# Side-chain swaps in a minibinder for a Streptomyces DUF3558 protein

The target, from a Streptomyces DUF3558 domain-containing protein: MRQLARVAATLASTVLVTLLTGCSEKVEAAPELPARICWDAFASKEVSPLLPPGKEAEFDTYSMRPFFPVEESEYATCVLQIDGAASFTADARRVDFEELVDWTTWEKLGPAPIDAGKKGIVWHNGAASYIVCEPSKGPDTPGKYIDMSLYVHDLPKKGDRAEESRRIFTDLMKQFVAFTQKELKCG

The starting 67-residue minibinder: MLTKKEKKKAFKLFLKLHVDLSRKKFPEDNKAVTKDELRKEFKKSIPDAENPDEIFDYVYDDFKKGR

Predicted structure:
């Protein structure tokens, strides 16, 4: 009688371990990333908390090219895809005049000011900032206002996770500003 | 066949549209820009091109694969 009770307990433990192991083996984390991403502008460990779970991370070739990859280009973009879906975007555009920095899209999201660049804002799933960067002396330098944005899809709008995301985007935007100033040799 | 100058111009246009469309759609759609959306906007920007889909396919493949 006591041996039958031990066998029954063993079977129950085995089933429980199998079920827990099966559930925990689903994709619950973002995939592995290089230590730095998007022109080496960001530490991937700081971006990872913003990412959906998935098995495969892929960057479009823009992230492996110089920042502003075509001479005279007014645009730069880096898109991280997870399992084929765009999941983190860093982009920039150059404009000639401050009033051409158009944040009407971001202003719909109820952003808060941040201390980044000449002006900066953060919202629950993104940030934007612009800087003034006098062009290097050359015939083909585009506008001196560098309008930067960072954004992620499908993050919570409210609660503790949204507040953490705002802190993360604030820090990432400061990194993007510093990277941009260094790459463009801004004073 | 595109010249180097035409390839550069097409690539600059693609980057512009990718950034502009991605920013415009993001807050309301909360979805990534698709290849079809990029194609539609790209072709609108080159209405006089003889082979606009071929130009787009070249630029998009360069975007995805690297030169």

The site spanned target strands bearing Tyr75, Thr77, Asp91, Arg93, Asp147 and Tyr151, flanked by short helices around Tyr62 and Trp106 and loops around Val70 and His153. The binder laid its first helix across this surface, while the following loop reached the target's His153 and the third helix met its Asp60, Thr61 and Tyr62. All structures and binding effects described here were computed, and none was measured in a laboratory.

## V19S

According to the structural model, V19S greatly decreased binding. Val19, in the binder's first helix, had rested against the target's Tyr75, Thr77 and Asp91. Serine kept the Tyr75 contact and hydrogen-bonded to Asp91 and Arg93, but the binder's Lys8 and Phe11 lost touch with the target's Val70. The new polar bonds apparently could not replace valine's nonpolar fit.

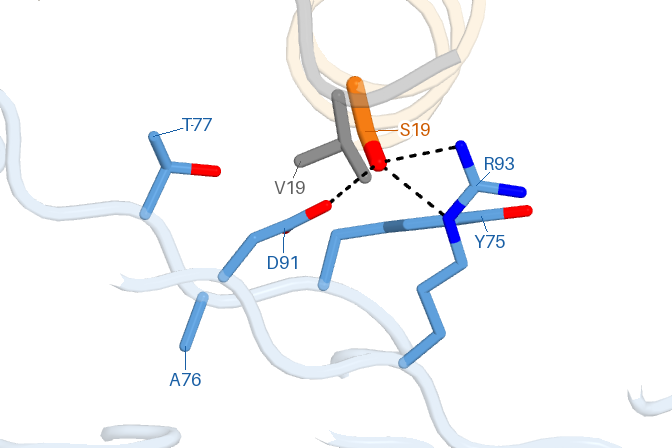
V19S, with the old side chain gray, the new one orange and target residues, including Tyr75, Thr77, Asp91 and Arg93, blue. Here and below, any dashes link polar atoms that lie close in one sampled model; some don't hold up in repeat predictions, and the text doesn't count them.

## F26N

The next swap was F26N, and the predicted hold was neither tighter nor looser. Phe26, late in the first helix, had lain against the target's Trp106, Tyr151, Val152 and His153, whereas asparagine made no lasting contact. A new hydrogen bond from the binder's Asn30 to the target's Asn125 may have compensated in part. The mutant was set aside.

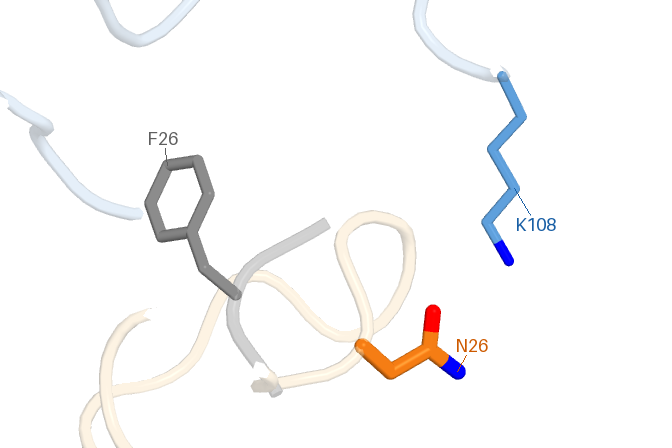
F26N near the target's Lys108, with the old binder laid onto the new pose.

## K65Y

With K65Y, the binder was expected to bind more avidly, and this mutant became the working design. In the third helix, lysine had grazed the target's Thr61, and tyrosine only grazed its Tyr62. The gains lay nearby: the binder's Phe63 met the target's Thr77 and formed a backbone hydrogen bond with Tyr62, while the binder's Lys64 paired with the target's Asp60. Tyrosine may have helped indirectly, by settling this helix.

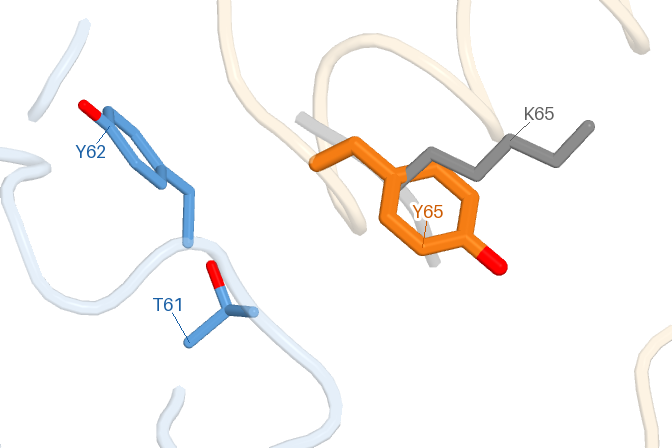
K65Y beside the target's Thr61 and Tyr62.

## Y65V

As far as predicted binding went, Y65V was detrimental, so tyrosine stayed. Valine merely brushed the target's Phe59, Asp60 and Thr61. The binder's Phe63 left the target's Thr77, and its backbone bond shifted from Tyr62 to Thr61. This reversal supported an indirect role for the aromatic ring.

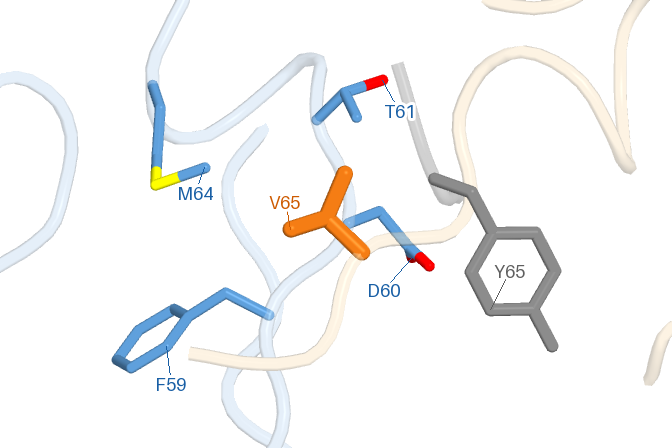
Y65V near the target's Phe59, Asp60, Thr61 and Met64, with the old binder laid onto the new pose.

## K8M

Here K8M kept computed binding steady and was not retained. Lys8, early in the first helix, had touched the target's Val70 and formed a salt bridge with Glu72. Methionine preserved only the nonpolar contact, suggesting that the charge pair contributed little.

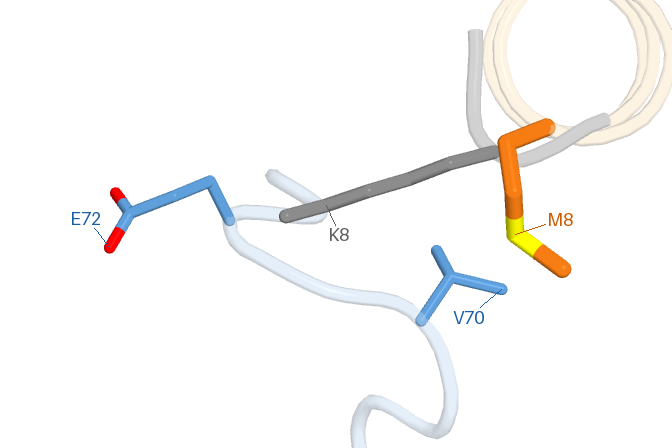
K8M beside the target's Val70 and Glu72.

## V19P

Swapped into the working design, V19P severely impaired predicted binding. Valine had sat on the target's Tyr75, Thr77 and Asp91, but the mutant could not be placed reliably. Proline lacks the backbone hydrogen-bond donor that a helix needs, and probably distorted this one in the middle of the interface.

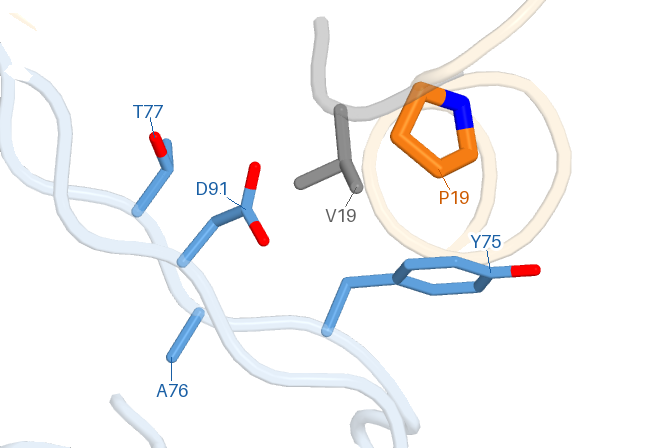
V19P laid onto the earlier design's pose, near the target's Tyr75, Ala76, Thr77 and Asp91.

## K8L

According to the model, K8L left binding essentially unaffected. Like methionine, leucine kept the contact with the target's Val70 and gave up the salt bridge to Glu72. The working design retained lysine.

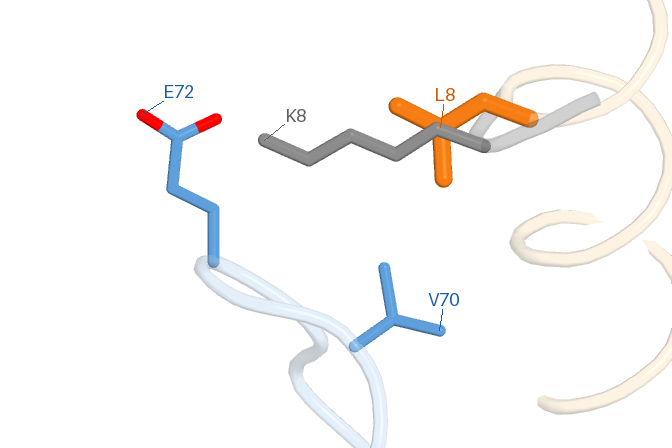
K8L beside the target's Val70 and Glu72.

## K16S

For K16S, the predicted hold was looser. Both side chains touched the target's Tyr75 from the first helix, but in the mutant the binder's Lys12, His18 and Ser22 lost their contacts with the target's Glu72, Thr77 and Tyr151, respectively. Lysine's long aliphatic stem may have seated the helix better than short, polar serine.

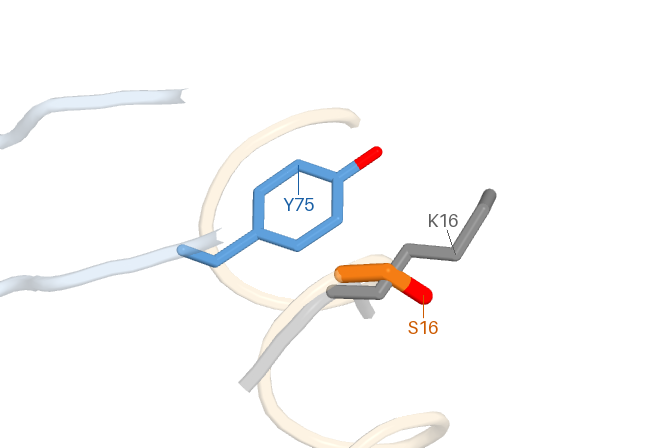
K16S beside the target's Tyr75.

## L15S

With L15S, the binder was expected to bind far less avidly. Leu15, also in the first helix, had nestled against the target's Pro69, whereas serine only skimmed Tyr75. The binder's Lys8, Phe11 and Lys12 all came away from the target's Val70, suggesting that leucine's hydrophobic bulk had anchored this end of the helix.

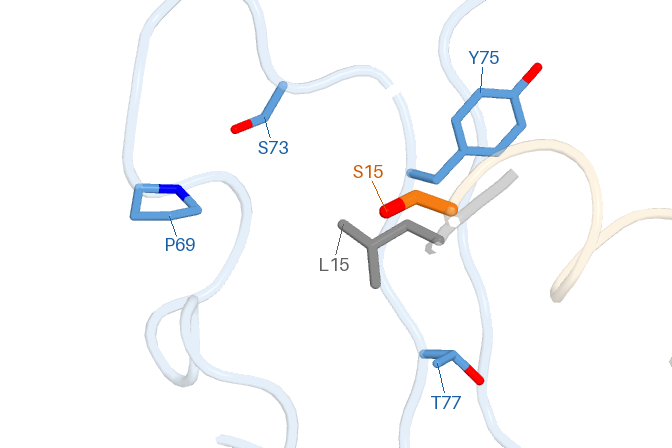
L15S among the target's Pro69, Ser73, Tyr75 and Thr77.

## N30D

For modelled binding, N30D was beneficial, and it entered the working design. Asn30, in the loop after the first helix, had contacted the target's His153 and Asp154. Aspartate added a hydrogen bond to His153 and bonded to the backbone of Asp154, which seemingly outweighed the like charge of that residue. The binder's Asp20 also gained a salt bridge to the target's Arg93, although some packing on the target's Val70 was lost.

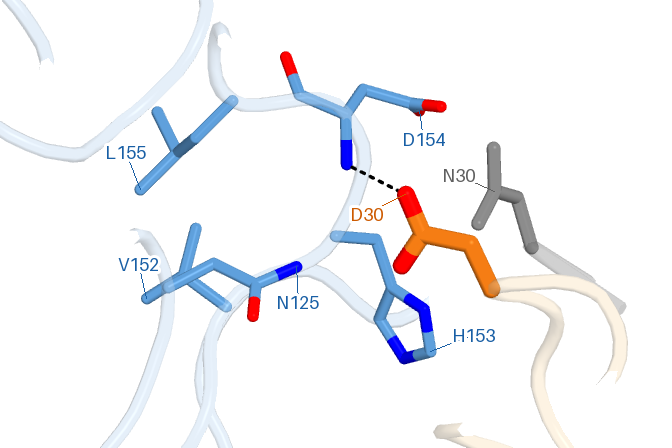
N30D near the target's Asn125, Val152, His153 and Asp154.

## D20V

Here D20V sharply lowered predicted binding. Asp20, in the first helix, had paired with the target's Arg93, and the valine mutant had no dependable placement. Valine can neither balance arginine's charge nor favor a helix. Because the salt bridge came and went in other designs, its loss may not be the whole explanation.

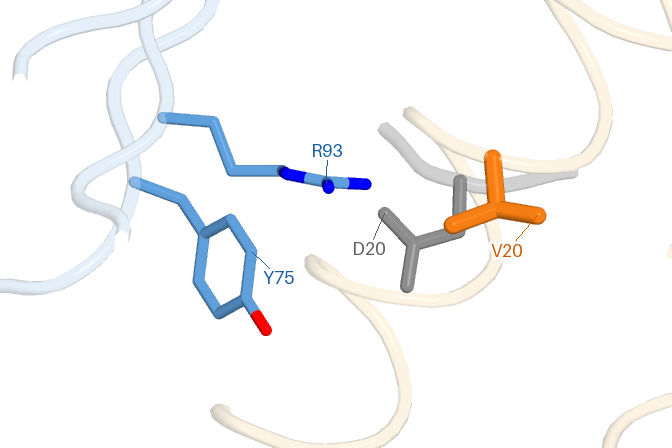
D20V near the target's Tyr75 and Arg93.

## F11K and F26H

Swapped in together, F11K and F26H boosted computed binding, and both were carried forward. In the first helix, Phe11 had by then only grazed the target's Arg65, whereas lysine lay against Val70. Phe26 had contacted the target's Trp123, Asn125, Tyr151 and His153. Histidine packed against Trp106, Trp123 and Tyr151 and hydrogen-bonded to Trp123 and Asn125. A polar ring plausibly suited this partly aromatic, partly polar patch, but neither swap was tested alone, so the credit could not be divided.

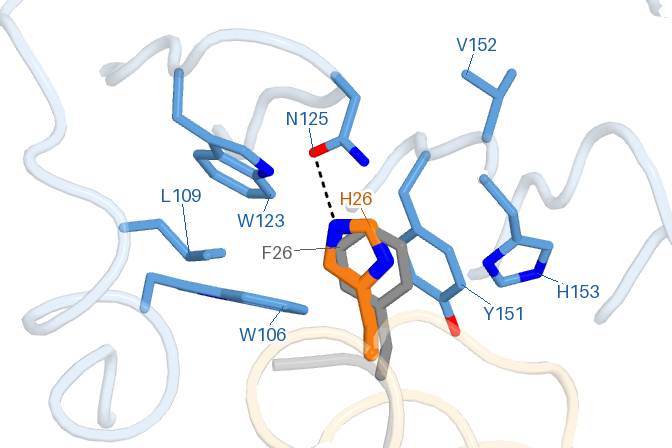
F26H amid the target's Trp106, Trp123, Asn125, Tyr151 and His153.

## K64R and R67E

According to the model, K64R with R67E left binding about the same, and neither was kept. Arginine at the third helix's position 64 preserved lysine's hydrogen bond to the target's Gln81 and added a salt bridge to Glu58. Position 67, at the binder's tip, made no persistent contact with either charge.

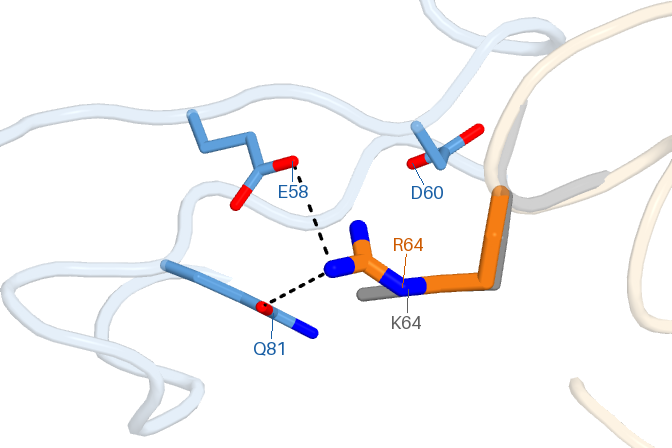
K64R near the target's Glu58, Asp60 and Gln81.

## K8L in the updated working design

When K8L was tried on this background, the predicted hold was neither tighter nor looser. Lysine had touched the target's Glu71 and paired with Glu72, while leucine scarcely reached Val70. The salt bridge again seemed dispensable, though lysine remained.

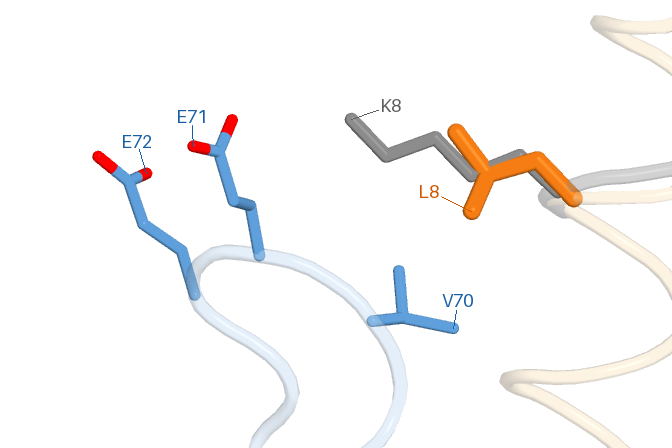
K8L near the target's Val70, Glu71 and Glu72.

## V59A

With V59A, the binder was expected to bind much as before, and valine was retained. Neither side chain at this third-helix position engaged the target consistently. A new salt bridge from the binder's Asp62 to the target's Arg65 brought no evident benefit.

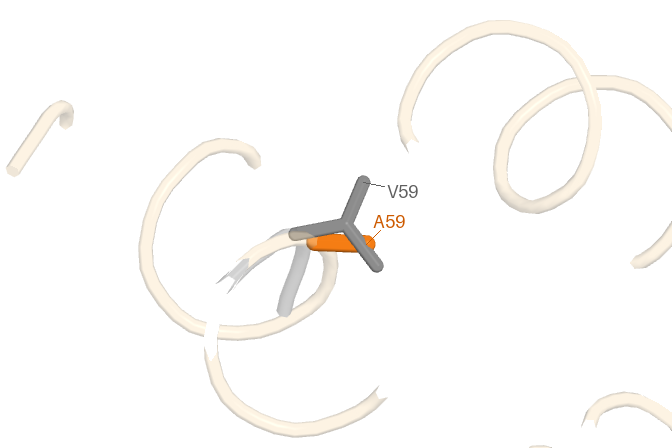
V59A, with no target residue close enough to be drawn.

## K16L and K64H

For predicted binding, the pairing of K16L and K64H was highly detrimental. The binder's Lys16 had rested on the target's Tyr75, and its Lys64 had hydrogen-bonded to the target's Gln81. The mutant yielded no trustworthy complex. Both swaps removed a long, positive side chain facing a largely acidic site, but the loss could not be assigned to either.

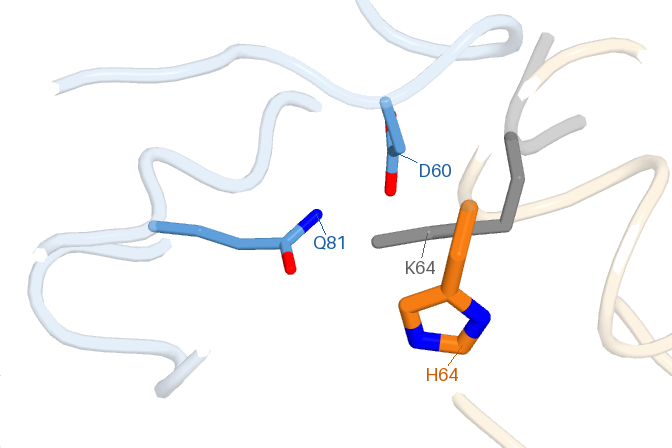
K64H near the target's Asp60 and Gln81.

## R23M

Here R23M drastically lowered modelled binding, leaving no reliable placement. From the first helix, Arg23 had formed salt bridges with the target's Asp91 and Asp147, hydrogen-bonded to Ser149 and the Asp147 backbone, and lain against Arg93 and Trp106. Methionine can mimic arginine's stem but not its charged, hydrogen-bonding tip, which this acidic spot evidently required.

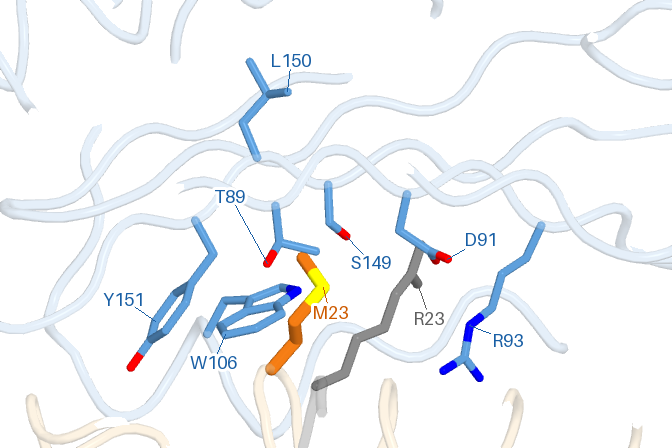
R23M among the target's Asp91, Arg93, Trp106, Ser149 and Tyr151.

## K64R

Swapped alone into the working design, K64R did not appreciably alter predicted binding and was not adopted. Arginine kept the bond to the target's Gln81 and added salt bridges to Glu58 and Asp60. Such pairs at an interface's edge may only repay the cost of displacing water.

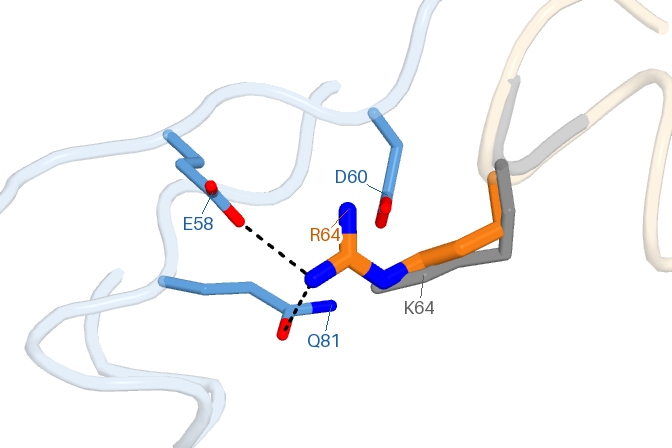
K64R beside the target's Glu58, Asp60 and Gln81.

## The resulting design

The best design carried F11K, F26H, N30D and K65Y. It was predicted to bind far better than the starting binder, with a confidently modelled interface.

Its sequence: MLTKKEKKKAKKLFLKLHVDLSRKKHPEDDKAVTKDELRKEFKKSIPDAENPDEIFDYVYDDFKYGR

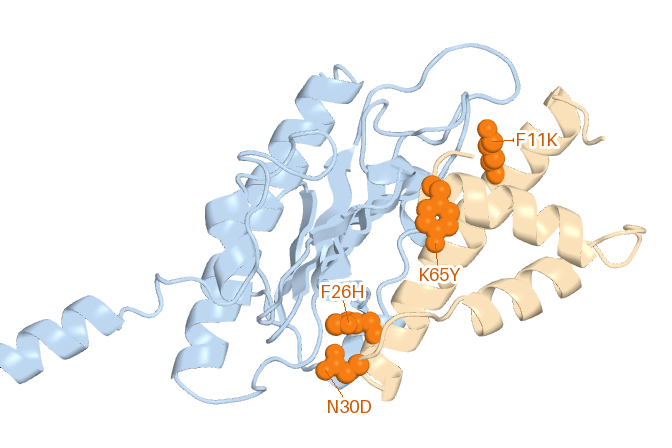
The whole final complex, with the target pale blue, the binder pale orange and side chains that differ from the start shown as orange spheres.

## What the target wants

The predictions favored a core on the binder's first helix: hydrophobic Leu15 against the target's Pro69, compact nonpolar Val19 against Tyr75, Asp20 near Arg93, and Arg23 reaching Asp91 and Asp147. They preferred long Lys16 to serine beside the target's Tyr75.

Around that core, they favored the binder's Asp30 at the target's His153, Lys11 and His26 as a pair, and aromatic Tyr65, which probably acted indirectly. Binder positions 8 and 59 tolerated the swaps tried, and arginine at 64 added salt bridges without predicted gain.

The changes to avoid, by these predictions, were serine at binder positions 15, 16 or 19, proline at 19, nonpolar replacements for the charges at 20 and 23, valine at 65, and K16L combined with K64H.